Target, a DUF3857 domain-containing protein from an unclassified Bdellovibrio (possibly one domain of it): MKSLFAALLVSLAFLGSAHASEWTHVLTTTLMTTSPDYKDILIHERGTYSEIRLQVMGHARIDRFDTISHVLWGKQVFGLDGEYQPEDVRTATLDKATKIRWVRIYASSLPEGMPIPVRIWMR

Starting design, a 69-residue minibinder: MSPERRRSARWVAEFLFDKARREARAEGRPDTLGPEAFEALLRRVEQAVAQDDPDDETLADLEAFLRAV

The predicted pose of the binder on its target:
Amino acid sequence: MKSLFAALLVSLAFLGSAHASEWTHVLTTTLMTTSPDYKDILIHERGTYSEIRLQVMGHARIDRFDTISHVLWGKQVFGLDGEYQPEDVRTATLDKATKIRWVRIYASSLPEGMPIPVRIWMR
Amino acid sequence: MSPERRRSARWVAEFLFDKARREARAEGRPDTLGPEAFEALLRRVEQAVAQDDPDDETLADLEAFLRAV
């Protein structure tokens, strides 16, 4: 009985995370403790996007995620903050589709002396 | 320009100003960025926002302006 529910839940979770979506890999960068508690990243990929996906390849707390659009509209993105275990992924929706020129990632609880890779996709 | 865009322009100007000051400090350059430089930056950001399609060159020009001050 319990195994049928577990199999169903795993199947639904897998379908909900289907990799058939057309995500654009926008950048890979690293977070380290030696900088300020945030990192600014210029976005070179040109496109209009309504969703952001963040994957963190180590232990980190993401405290805030900000964007600046092509019309210089600055916004805080909600839904990407929290405690990450290695390879954890979170996705957030923007208020509307936009071109993003910069992001600022605030992070804490980083391992000392260890660069933590992060990956960003947009669609 | 709407009040919402004006607030966003100020946030962007503060973001760019902070970034430029941090970079100068990290590179050992003197901090030449004061209130007059911020107001000049803010005016440039407001002009850029009034355009419908600022681009990567616009952002680079703003950063170059701050570096030259």

The site lies across several target β-strands and an adjoining loop. Binder helix 1 runs over target Trp73, Gly74, Leu72, Ile68 and Trp102 toward a more polar patch of Tyr38, Asp40 and Arg104. Binder helix 2 and the following loop meet target Leu72 and Val71, while helix 3 reaches target Arg101 and Trp102. All structures and outcomes here are computational predictions, and none is a laboratory measurement.

Each trial is compared with the baseline, the best design up to that point.

## Trial 1: W11L

The W11L variant is predicted to bind far more strongly than the starting design. Binder Trp11, on helix 1, rests against target Asp66, Ile68 and Gly74, and leucine keeps these contacts while adding Lys75. Elsewhere, binder Asp18 gains a salt bridge to target Arg104, and target Leu72 trades its contact with binder Val49 for one with Pro54. The smaller side chain may let the helix settle better onto the strands. W11L is carried forward.

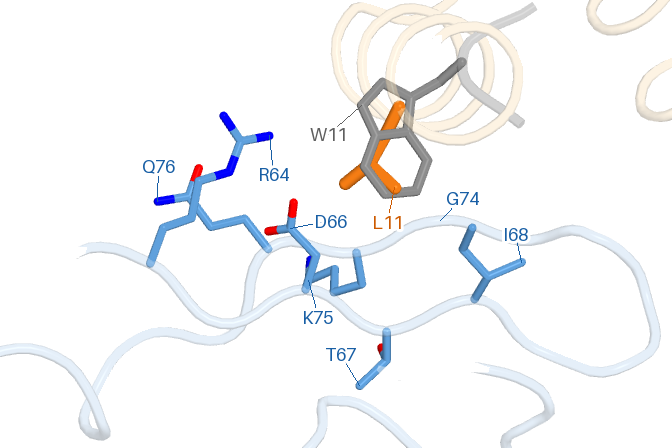
W11L, with the old side chain in gray, the new one in orange and target residues, including Asp66, Ile68, Gly74 and Lys75, in blue. The close-ups each come from a single predicted structure, whose polar contacts are dashed; the text counts only contacts that most of the models share.

## Trial 2: R22F

When R22F is made, predicted binding drops sharply. In the baseline, binder Arg22 on helix 1 forms a salt bridge with target Asp40, despite the nearby positive charge of target Arg104. The variant cannot be placed reliably on the target. Losing the ion pair probably costs more than relieving the repulsion gains.

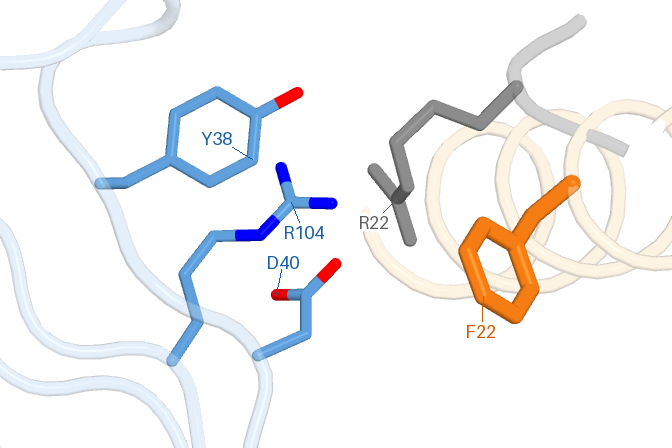
R22F beside target Tyr38, Asp40 and Arg104.

## Trial 3: P54V

P54V, in the binder loop between helices 2 and 3, favors modelled binding. Proline and valine both lie against target Val71 and Leu72, so the contacts alone do not explain the gain. Valine may give the loop more freedom while remaining compact and hydrophobic. The baseline becomes W11L/P54V.

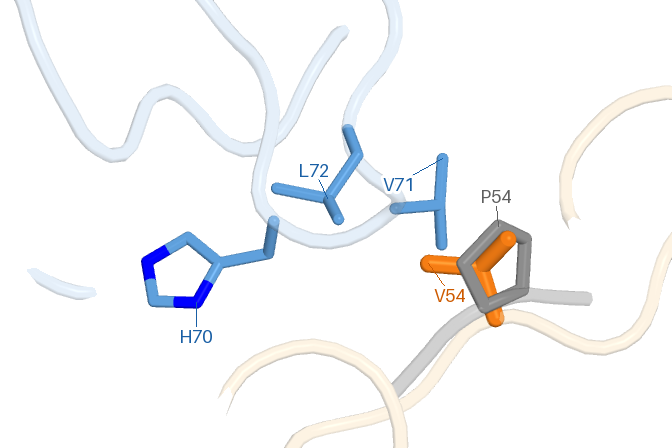
P54V beside target His70, Val71 and Leu72.

## Trial 4: S8L

Computed affinity following S8L decreases greatly relative to the baseline. Binder Ser8, on helix 1, sits against target Trp73 and Gly74 and hydrogen-bonds to the Gly74 backbone. The leucine variant has no dependable bound model. Its side chain cannot form a hydrogen bond and is probably too large for this close approach.

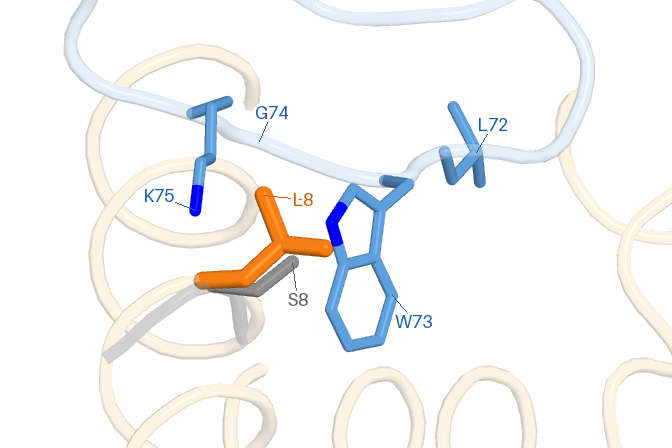
S8L laid onto the earlier design's pose, with target Leu72, Trp73, Gly74 and Lys75.

## Trial 5: S8E

With S8E, predicted binding comes out much weaker than for the baseline. Binder Glu8 makes a backbone-to-backbone hydrogen bond with target Gly74 and a salt bridge with target Lys75, but lacks serine's packing. Binder Leu11 loses target Asp66 and Ile68, and binder Glu4 loses target Trp73. New contacts from binder Val12 to target Trp73, and from binder Val49 and Leu59 to target Leu72, do not compensate. The longer side chain appears to shift helix 1.

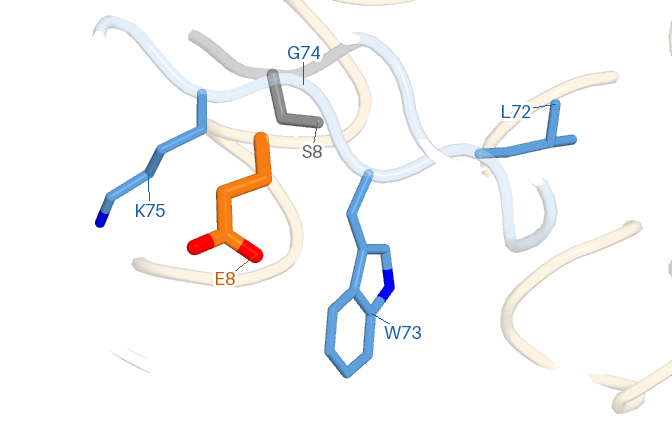
S8E beside target Leu72, Trp73, Gly74 and Lys75.

## Trial 6: V54F

Predicted affinity for the V54F variant falls steeply. Binder Val54 touches both Val71 and Leu72 of the target, whereas phenylalanine retains only Val71. The ring is hydrophobic but seems to fit this patch poorly.

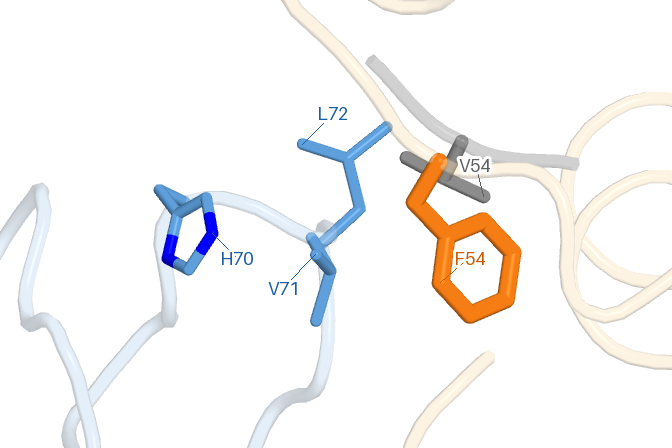
V54F beside target His70, Val71 and Leu72.

## Trial 7: D18Q

The D18Q variant has computed binding on par with the baseline. On binder helix 1, the salt bridge from Asp18 to target Arg104 gives way to glutamine hydrogen bonds with target Tyr38 and Arg104. Neutral polar contacts can apparently replace the ion pair. The baseline keeps Asp18.

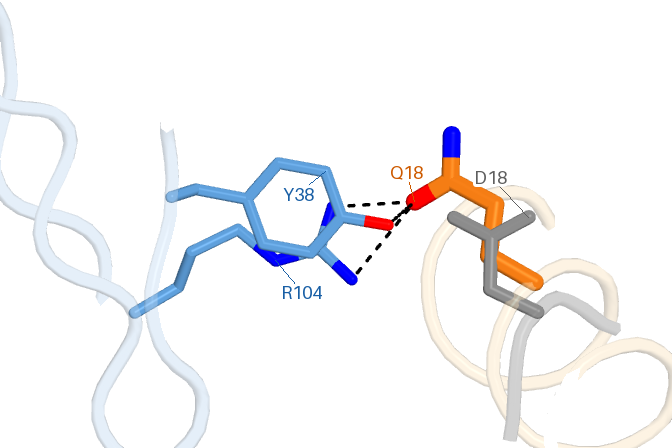
D18Q beside target Tyr38 and Arg104.

## Trial 8: V54W

If V54W is introduced, expected binding goes down markedly. No trustworthy bound arrangement emerges to compare with valine's packing against target Val71 and Leu72. As with phenylalanine, excess bulk is a plausible cause.

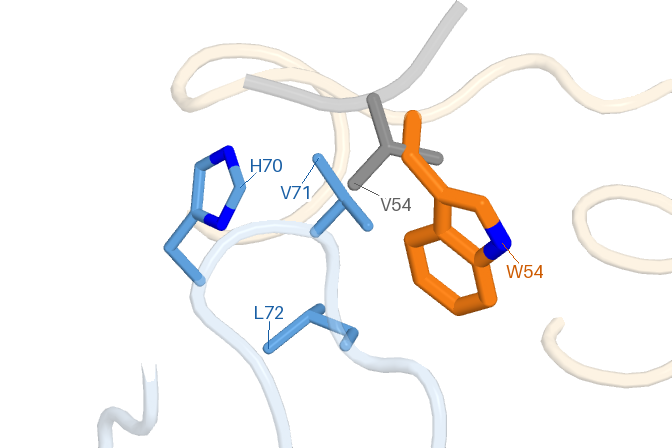
V54W beside target His70, Val71 and Leu72.

## Trial 9: S8H

S8H strongly disfavors predicted binding and leaves the binder's placement uncertain. Histidine can form hydrogen bonds, but its ring is unlikely to fit where serine approaches the backbone of target Gly74.

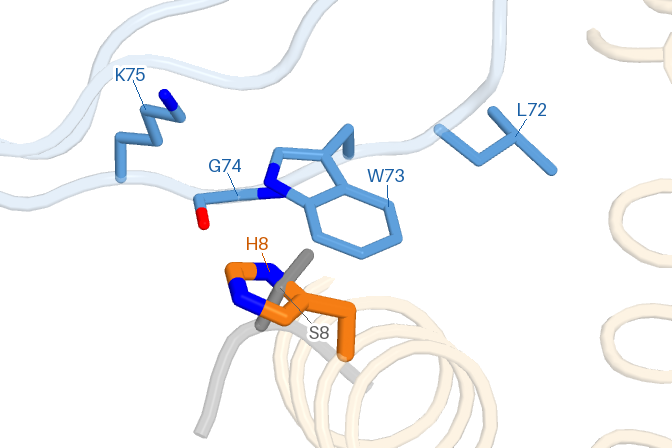
S8H beside target Leu72, Trp73, Gly74 and Lys75.

## Trial 10: E4Y

Modelled affinity after E4Y falls far below that of the baseline. Binder Glu4, early in helix 1, lies against target Trp73 and pairs with target Lys75, with the like-charged target Asp95 nearby. The tyrosine variant gives no reliable complex, so either the lost charge or the added ring could be responsible.

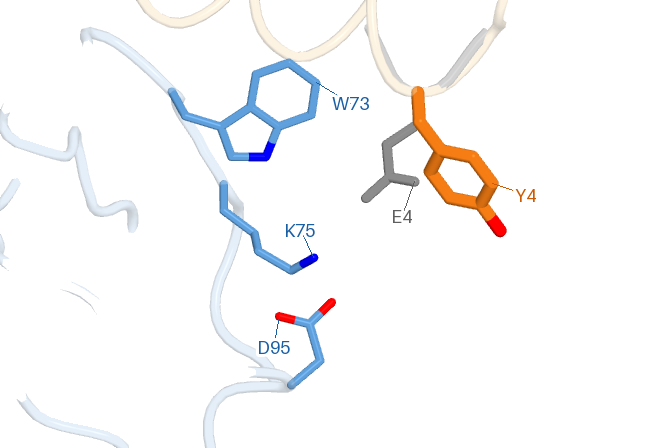
E4Y beside target Trp73, Lys75 and Asp95.

## Trial 11: E4Q

With E4Q, predicted binding is about equal to the baseline. Binder Gln4 keeps the contact with target Trp73, while both the salt bridge to target Lys75 and the repulsion from target Asp95 disappear, perhaps cancelling out. The charge therefore looks dispensable, which points to size or shape as tyrosine's problem. The baseline keeps Glu4.

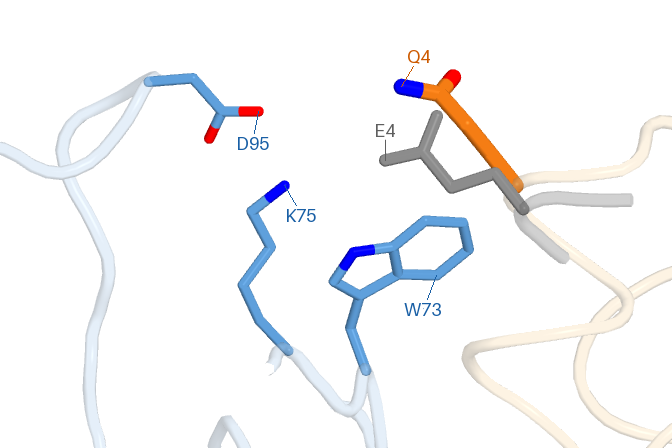
E4Q beside target Trp73, Lys75 and Asp95.

## Trial 12: V54Y

Predicted affinity for the V54Y variant goes down sharply, and its binding geometry is unresolved. Tyrosine follows phenylalanine and tryptophan, supporting the inference that the space beside target Val71 and Leu72 suits valine better than an aromatic ring.

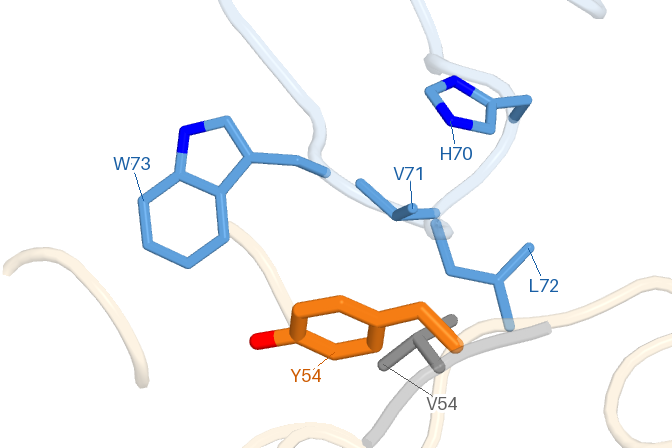
V54Y beside target His70, Val71, Leu72 and Trp73.

## Trial 13: S8W

The S8W variant is expected to bind far more weakly than the baseline. Its contacts cannot be assigned with confidence, but an indole in place of serine would probably force binder helix 1 away from target Trp73 and Gly74.

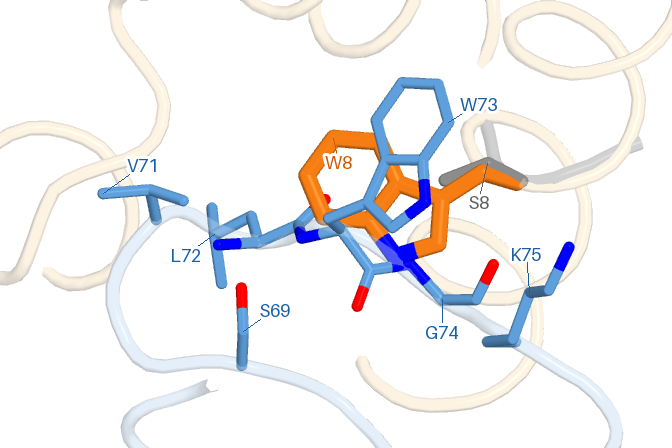
S8W laid onto the earlier design's pose, with target residues including Leu72, Trp73 and Gly74.

## Trial 14: S8N

When S8N is made, computed binding drops greatly, again without a well-defined complex. Asparagine is polar and only modestly larger than serine, which suggests that the fit against target Gly74 has strict limits on size or hydrogen-bond geometry.

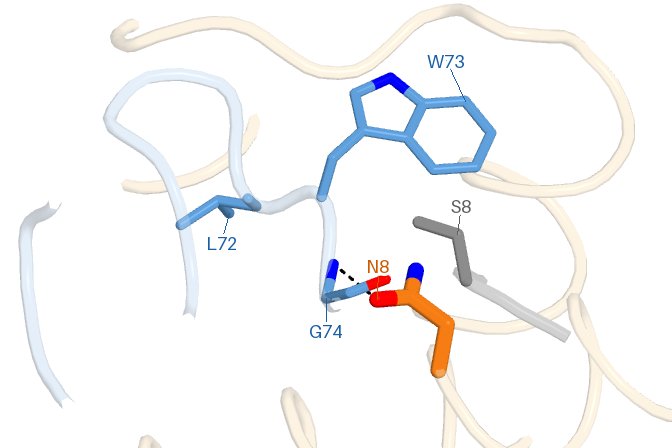
S8N beside target Leu72, Trp73 and Gly74.

## Trial 15: V49T

V49T, in binder helix 2, favors predicted binding. In the baseline, binder Val49 contacts target Trp73, whereas threonine only grazes target Val71 and Leu72. These contacts do not account for the improvement, although a polar residue of similar size may suit the edge of the interface. V49T joins the baseline.

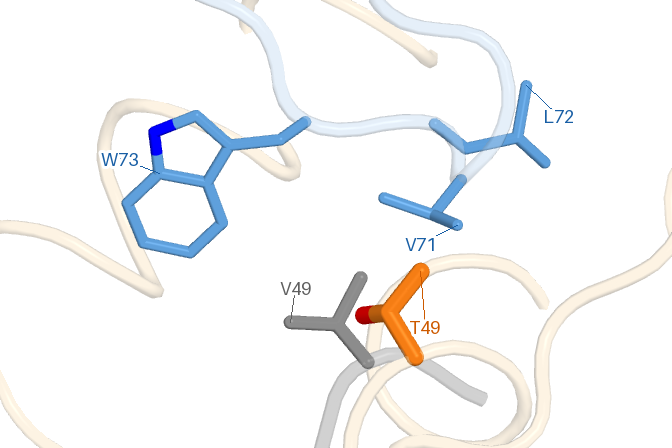
V49T beside target Val71, Leu72 and Trp73.

## Trial 16: R5G

Modelled affinity following R5G is roughly maintained. Binder Arg5, on helix 1, leans on target Trp73, which glycine scarcely reaches. New contacts from binder Thr49 to target Trp73 and from binder Leu59 to target Leu72 may offset the loss. The mutation is not carried forward.

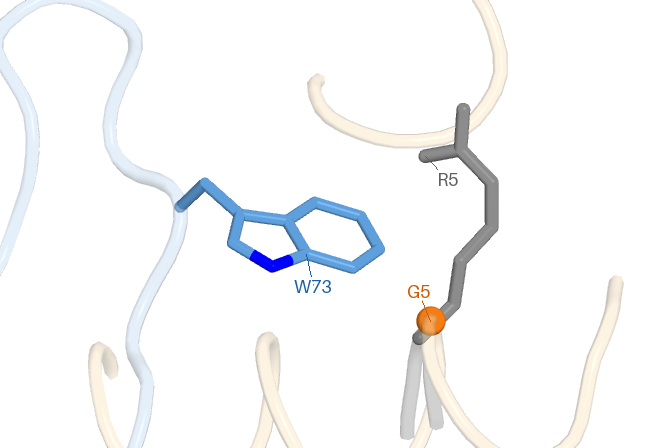
R5G beside target Trp73.

## Final design

The best design is W11L/V49T/P54V, which has a confidently modelled interface and far stronger predicted binding than the starting design.

Final sequence: MSPERRRSARLVAEFLFDKARREARAEGRPDTLGPEAFEALLRRVEQATAQDDVDDETLADLEAFLRAV

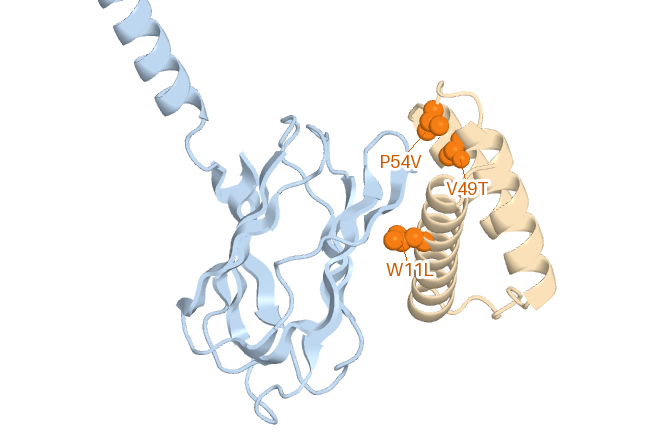
The final complex, with the target in pale blue, the binder in pale orange and the W11L/V49T/P54V side chains as orange spheres.

The predictions favor a helix lying close against the target strands. Binder position 8 is best served by serine, hydrogen-bonded to the backbone of target Gly74, and position 11 by leucine rather than tryptophan. Binder Val12, Phe15, Leu16 and Leu59 together cover target Ile68, Leu72 and Trp102, although these positions are untested. At binder position 54, compact, hydrophobic valine suits target Val71 and Leu72, while position 49 prefers threonine to valine.

Around this core, the models favor keeping binder Arg22 paired with target Asp40, and they also show an untested salt bridge from binder Asp56 to target Arg101. Binder positions 4 and 18 accept either their original acid or glutamine, and position 5 tolerates losing its side chain. The changes predicted to be worth avoiding are side chains larger than serine at binder position 8 and aromatic rings at positions 4, 22 and 54.